Side-chain changes in a minibinder against a bacterial UPF0033 domain-containing protein

The target is a bacterial UPF0033 domain-containing protein, with the sequence: MTIPIHIHKLDTRGFLCPIPIIKLKKLVDGLDIEDGGKQIIKLYSDDPVSDVDVRAWCLDNGQELGGLEKKGKDFIFKIIVRI

The starting binder had the sequence: SVLKRVEDYIKKNYPSKNILVHIFGKRILAFSIRKGGDQYAVHFLFDGRPVVRFIFYKPNKILRELEIEYKNLSDEELYNKMVDLVKEIIKEVQ

Structure prediction before any mutation:
Amino acid sequence: MTIPIHIHKLDTRGFLCPIPIIKLKKLVDGLDIEDGGKQIIKLYSDDPVSDVDVRAWCLDNGQELGGLEKKGKDFIFKIIVRI
Amino acid sequence: SVLKRVEDYIKKNYPSKNILVHIFGKRILAFSIRKGGDQYAVHFLFDGRPVVRFIFYKPNKILRELEIEYKNLSDEELYNKMVDLVKEIIKEVQ
């Protein structure tokens, strides 16, 4: 009855655009979802354009942005993967 | 599209491993430049208004920021303006 939940931490702090998005795409492309589990990515970024970039990437790729926290200059995105 | 043509221009004319270029969301073209220990980024954004927002920056410092108004420009004219900016930035970093 319980669906597995897989949480992936992807820390891209220190990188500027488009590198955080390239890394996010690479992670998502490499996911193994054969167990039907829910895939959540916690993306860390301190690139000031990441809010715009991550939102655009999610929309274009049919992914859900499930949350965003900001701690100082750091963004922490919760991305719920739809494959 | 104009963004795809600009991306193709960058890939063809600056095929260095120190320059990464990407289009995402059908409205953002971004590229980074690494030179020595320095990192630079360029971000072009179509935000829904008849302008392209342009930012050239490094960590914690905006070096250049402007908008290109394109309501009265052909696609070719907009392409040329964007490519001219790319050329200027590459020259400045080098």

All structures, and all verdicts on whether a change helped, hurt or left binding intact, were computed rather than measured.

The first candidate gave the binder tryptophan in place of Gln39 and tyrosine in place of Pro59. It fell far short of the starting design, the initial reference, in silico. Gln39 had hydrogen-bonded to the backbone of the target's Gly14 and Leu16, and both original residues had packed against Leu16. With the aromatic rings present, no reliable binding pose emerged. Crowding or lost hydrogen bonds could have been responsible.

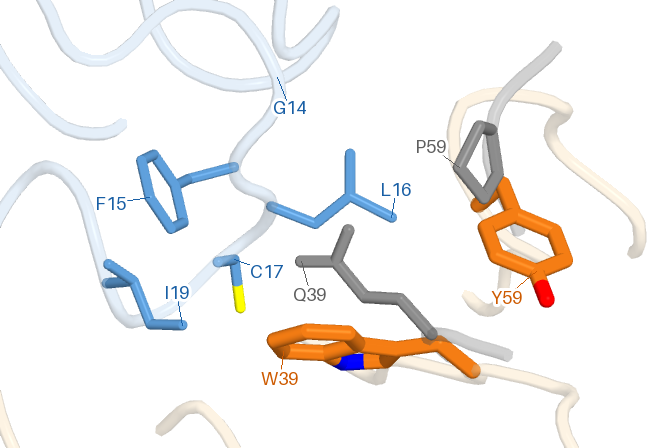
Tryptophan in place of Gln39 and tyrosine in place of Pro59 near target Gly14, Phe15 and Leu16, with old side chains gray, new ones orange and target residues blue. Here and below, any dashes link polar atoms that lie close in one sampled model; the text counts only contacts that most of the models share.

Lysine in place of the binder's Ala30, with histidine in place of Arg34, brought a large predicted loss and left the binder's position uncertain. Ala30 had rested against target Cys17 and Pro18, whereas Arg34 had only grazed target Phe15. A long, charged side chain on that nonpolar patch seemed the likelier problem.

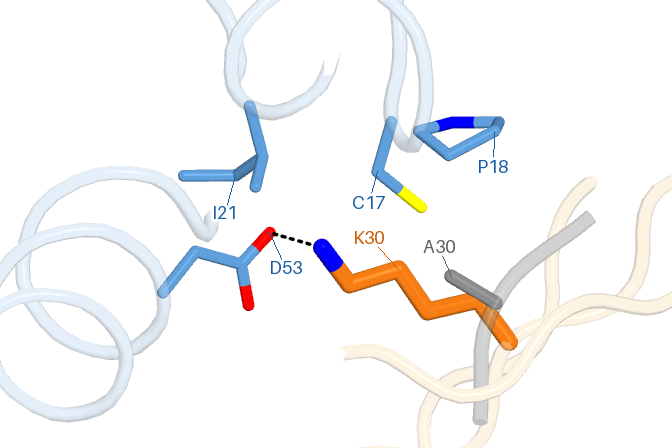
Lysine in place of Ala30, near target Cys17 and Pro18.

Another candidate had glutamate in place of Ala30 and alanine in place of Ser32. The modelled interface deteriorated sharply, with no dependable pose. Ser32 had made only marginal contact with target Cys17, Pro18 and Ile19. Since both charges had now fared badly at binder position 30, that site probably lacked room or polar partners for them, although neither was tested alone.

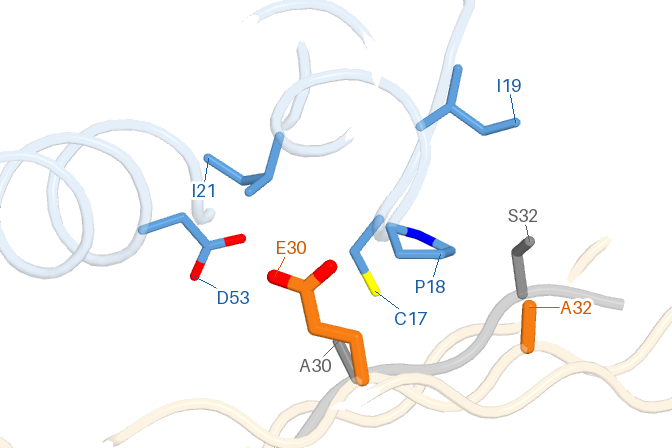
Glutamate in place of Ala30 and alanine in place of Ser32, near target Cys17, Pro18 and Ile19.

Isoleucine in place of Leu20 and glutamate in place of Tyr40 were together predicted to improve binding, and this candidate became the reference. On the binder's first strand, leucine had touched target Ile19 and Ile22, while isoleucine touched only Ile19. Position 40 skimmed target Leu16 either way. Target Cys17 gained contact with binder Phe24 and lost it with Tyr57. These shifts did not clearly explain the gain, though isoleucine's branching near the backbone generally suits strands.

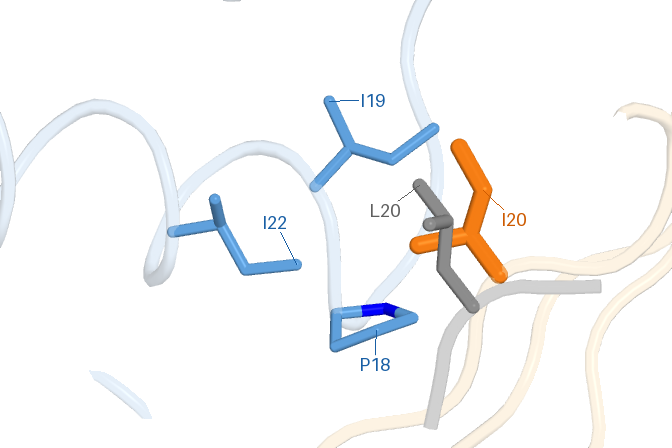
Isoleucine in place of Leu20, near target Pro18, Ile19 and Ile22.

Serine in place of the binder's Ile23 produced a predicted gain on its own and was carried forward. Neither side chain made lasting contact with the target. Elsewhere, binder Ile28 settled against target Asp53, and Phe24 drew away from target Pro18. The benefit was presumably indirect, perhaps a small adjustment of the first strand.

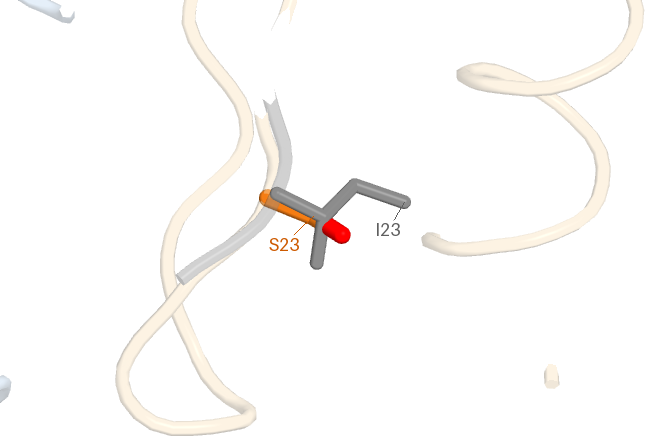
Serine in place of Ile23, with no target residue near enough to be drawn.

The next candidate combined leucine in place of Val21, leucine in place of Phe24, valine in place of Ile28 and valine in place of Leu45. It underperformed badly in silico and had no trustworthy pose. Val21 had hardly reached the target, but Phe24 had covered target Cys17, Ile21 and Asp53, Ile28 had met Asp53, and Leu45 had met Val52. Shrinking these three together may have hollowed out the interface.

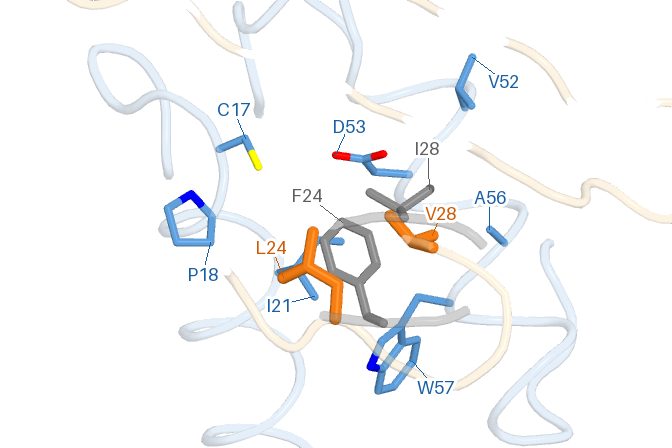
Leucine in place of Phe24 and valine in place of Ile28, near target Cys17, Ile21 and Asp53.

Leucine in place of Phe24 was then paired with asparagine in place of His43. This was predicted to impair binding severely, and the complex could not be modelled with confidence. Binder His43, on the third strand, had packed against target Cys17 and Val49 and hydrogen-bonded to Asp53. The smaller replacements probably could not span the same surface as the rings, though the damage could not be assigned to either one.

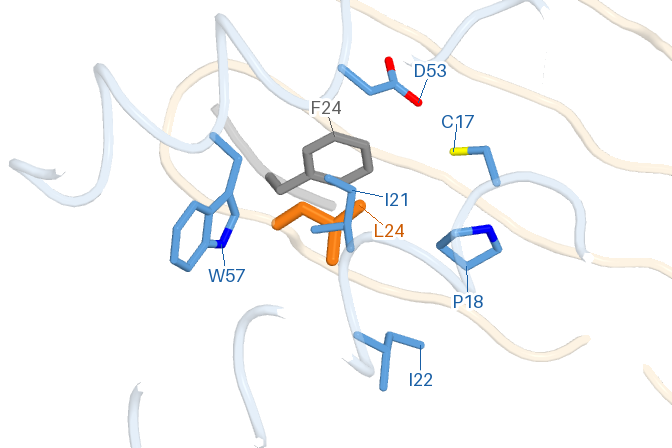
Leucine in place of Phe24, near target Cys17, Ile21 and Asp53.

With valine in place of the binder's Ile20, predicted binding was essentially unchanged, and the reference kept isoleucine. Both residues packed against target Ile19, suggesting that isoleucine's extra carbon added little there.

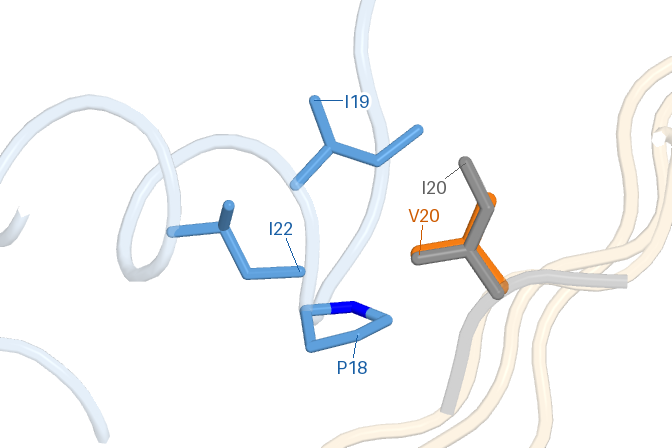
Valine in place of Ile20, near target Pro18, Ile19 and Ile22.

Glutamine in place of His22 and glutamate in place of Gly25 gave a predicted loss. Glutamine preserved histidine's packing on target Pro18 and Ile22. In the binder's adjoining loop, however, the backbone of Gly25 had hydrogen-bonded to target Asp60, and glutamate instead set a negative charge against that aspartate. Repulsion was a plausible cause. Binder Gln39 also lost its contact with target Phe15.

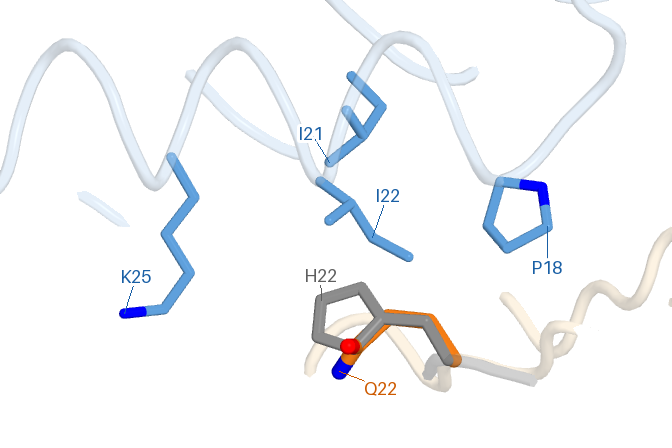
Glutamine in place of His22, near target Pro18, Ile21 and Ile22.

A further candidate carried serine in place of Ile28, leucine in place of Phe31, glutamate in place of Gln39 and phenylalanine in place of Tyr57. The modelled interface deteriorated greatly, leaving no credible pose. Glutamate lacks the amide group that let Gln39 donate hydrogen bonds to the target's backbone, and phenylalanine lacks the hydroxyl that linked Tyr57 to target Asp47. Ile28 had packed on target Asp53, while Phe31 was peripheral. No single cause could be separated out.

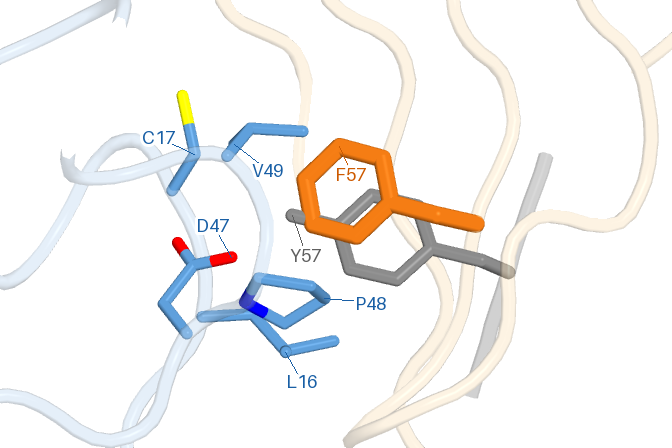
Phenylalanine in place of Tyr57, near target Leu16, Asp47, Pro48 and Val49.

Leucine in place of Ile20, together with tyrosine in place of Ile28, led to a large predicted loss. Leucine regained target Ile22, and tyrosine reached beyond target Asp53 to Ala56. Meanwhile, binder Phe24 left target Cys17 and Asp53 and moved onto Pro18. The bulky tyrosine may have displaced it, although the return to leucine could also have contributed. Reaching more target residues did not by itself make a better design.

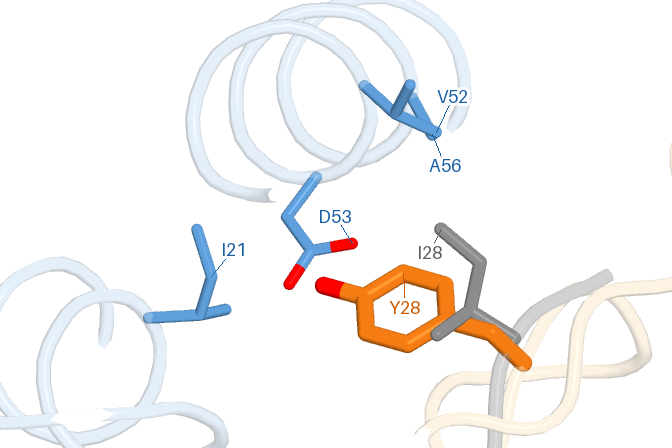
Tyrosine in place of Ile28, near target Val52, Asp53 and Ala56.

Glycine in place of His22, leucine in place of both Phe24 and Phe31, and phenylalanine in place of Tyr57 were tried together. The candidate did far worse than the reference in silico, without a convincing pose. The changes removed the side chain lying on target Pro18 and Ile22, the ring on target Ile21 and the hydroxyl bonded to target Asp47. Every candidate with Leu24 had fared badly, though always alongside other changes.

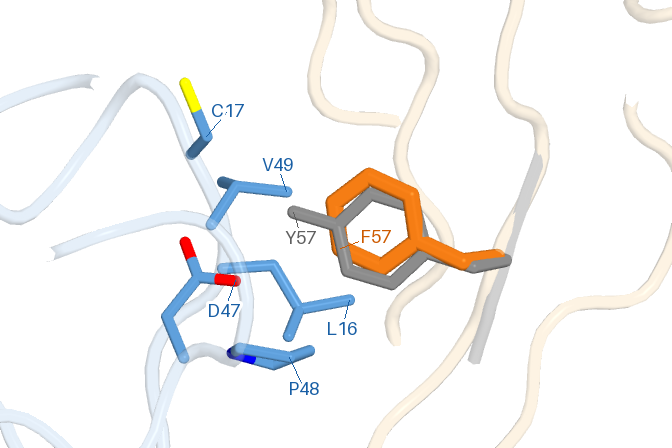
Phenylalanine in place of Tyr57, overlaid on the reference's pose near target Leu16, Asp47, Pro48 and Val49.

Aspartate in place of the binder's Ser32 was by itself predicted to impair binding severely, and no reliable pose remained. Serine, on the second strand, had only brushed target Leu16, Cys17, Pro18 and Ile19. Aspartate would probably lose contact with water beside that nonpolar stretch and find no compensating charge. Even a position with little contact could thus be sensitive.

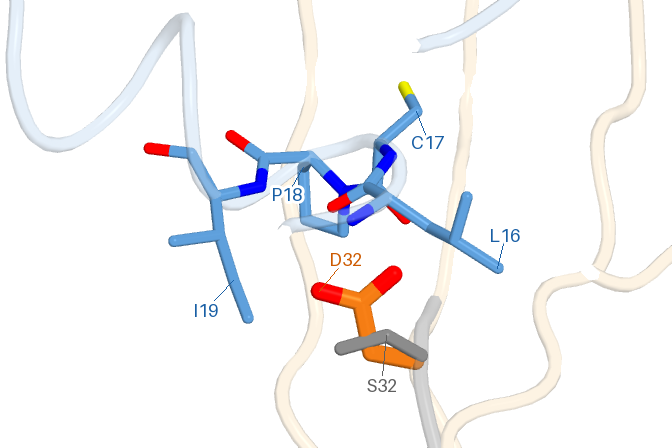
Aspartate in place of Ser32, overlaid on the reference's pose near target Leu16, Cys17, Pro18 and Ile19.

The following candidate had leucine in place of His22, tyrosine in place of both Glu40 and Phe56, and methionine in place of Tyr57. The modelled interface improved, making this the new reference. Leucine kept target Pro18 and exchanged Ile22 for Ile21, a hydrophobic setting that plausibly suited it. Methionine held target Pro48 and Val49 but gave up Leu16 and the hydrogen bond to Asp47, so that bond was not indispensable. Binder positions 40 and 56 made little or no contact, while Lys26 gained a salt bridge to target Asp60. No one change could be credited.

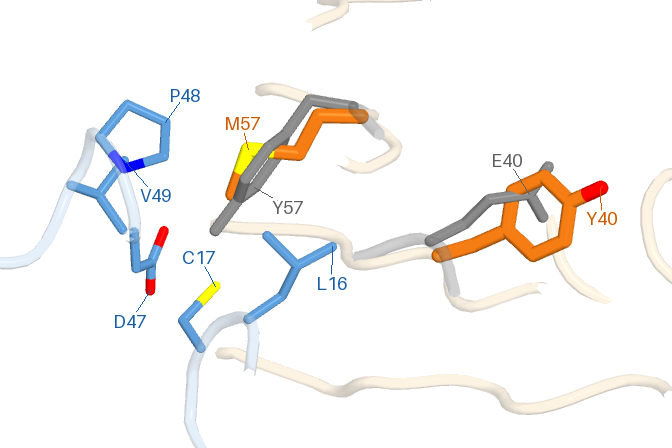
Methionine in place of Tyr57 and tyrosine in place of Glu40, with target Leu16, Asp47, Pro48 and Val49.

Leucine in place of Phe31 and isoleucine in place of Pro59 caused a steep predicted loss, with the binder's placement unresolved. Phe31 had scarcely touched target Cys17 and Pro18, while Pro59 had packed on target Leu16. Losing proline's rigidity may have loosened its loop, but Leu31 had also appeared in earlier heavy losses, so the cause stayed open.

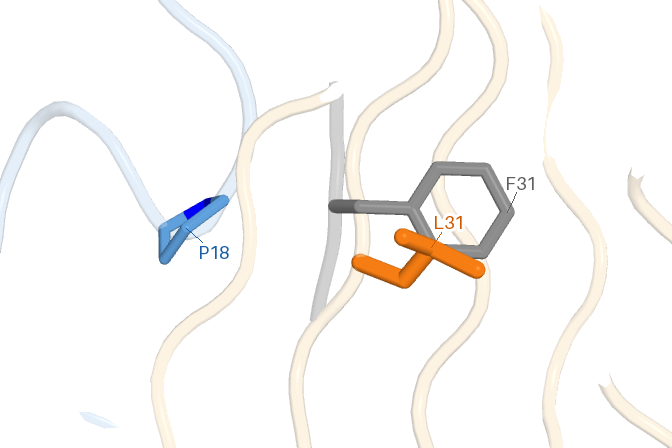
Leucine in place of Phe31, near target Pro18.

With aspartate in place of Leu45 and tyrosine in place of Met57, the candidate outperformed the reference in silico and replaced it. Tyrosine, on the binder's fourth strand, recovered target Leu16 and the hydrogen bond to Asp47 while retaining Pro48 and Val49. Binder Phe24 also regained target Cys17. Aspartate largely gave up leucine's packing on target Val52. The restored tyrosine was the likelier source of the gain, though it was not tested separately.

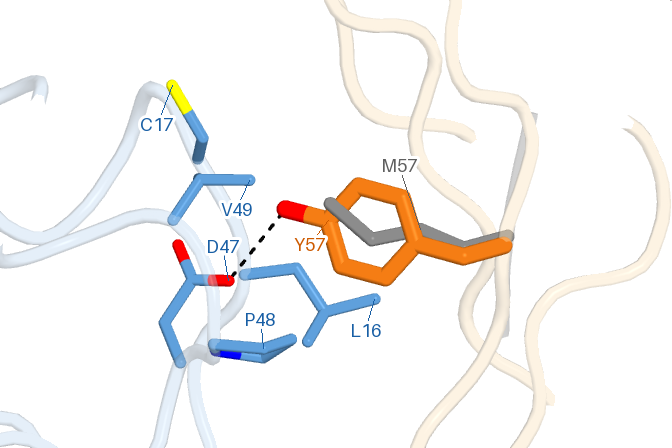
Tyrosine in place of Met57, near target Leu16, Asp47, Pro48 and Val49.

Methionine in place of Leu22 and valine in place of Phe31 left predicted binding about the same and were not kept. Methionine added target Ile22 to leucine's contacts with Pro18 and Ile21, and valine remained as peripheral as phenylalanine. Elsewhere, binder Phe24 traded target Cys17 for Trp57, and the salt bridge from Lys26 to target Asp60 disappeared. Gains and losses may have cancelled, and position 31 evidently did not require a ring.

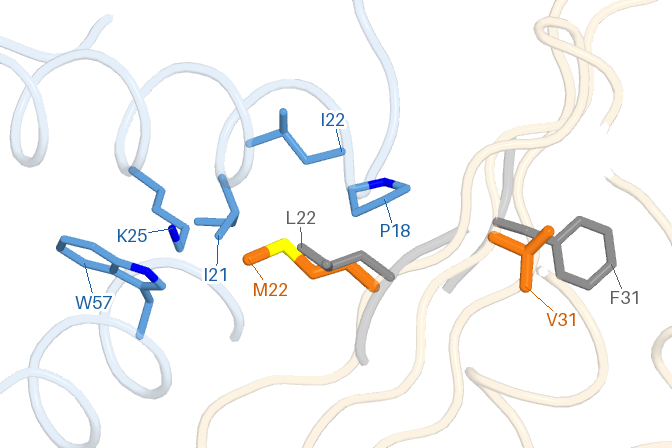
Methionine in place of Leu22 and valine in place of Phe31, near target Pro18, Ile21 and Ile22.

Leucine in place of both Ala30 and Asn60 made the modelled interface deteriorate markedly. Binder Leu30 still lay on target Cys17 and Pro18, but Ile20 lost target Ile19, and Phe24 slid from target Cys17 toward Ala56 and Trp57. The larger side chain may have wedged the surfaces out of register, consistent with the lysine and glutamate results. In the binder's loop, Leu60 kept touching target Lys73 but lost asparagine's hydrogen bond to it, another possible cost.

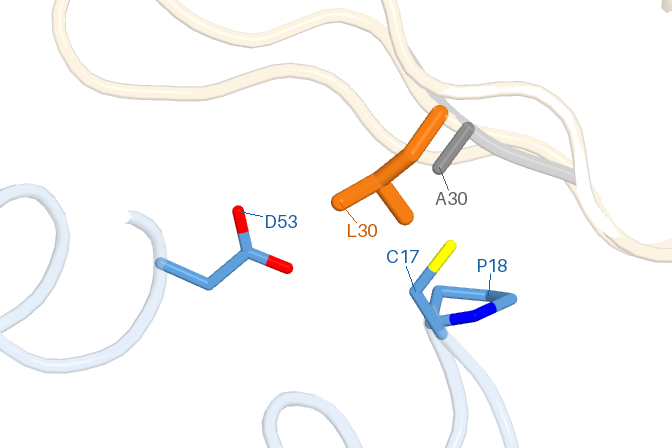
Leucine in place of Ala30, near target Cys17, Pro18 and Asp53.

The best design overall was therefore the candidate that introduced Asp45 and restored Tyr57. It had a confidently modelled interface and far outperformed the starting binder in silico, differing from it by Ile20, Leu22, Ser23, Asp45 and Tyr56.

Its sequence was: SVLKRVEDYIKKNYPSKNIIVLSFGKRILAFSIRKGGDQYAVHFDFDGRPVVRFIYYKPNKILRELEIEYKNLSDEELYNKMVDLVKEIIKEVQ

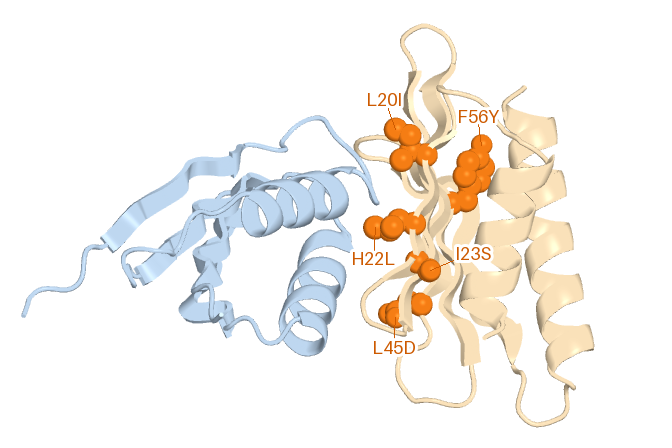
The final complex, with the target pale blue, the binder pale orange and side chains that differ from the start as orange spheres.

The predictions favored a binder whose strands fitted closely over the target's nonpolar stretch from Leu16 to Ile21. On the binder, this meant isoleucine or valine at position 20, leucine or methionine at 22, phenylalanine at 24 and isoleucine at 28, with small residues at 30, 32 and 41 and proline at 59. Polar contacts surrounded this packing: binder Gln39 to the backbone of target Gly14 and Leu16, His43 to target Asp53, Tyr57 to target Asp47, Asn60 to target Lys73, and Lys26 to target Asp60. Away from direct contact, serine was favored over isoleucine at binder position 23.

The predictions disfavored aspartate at binder position 32 most directly. Less certainly, since the changes came in groups, they argued against enlarging Ala30, shrinking Phe24, placing tyrosine at 28, putting large aromatic rings at 39 and 59, or bringing a negative charge near the target's Asp60.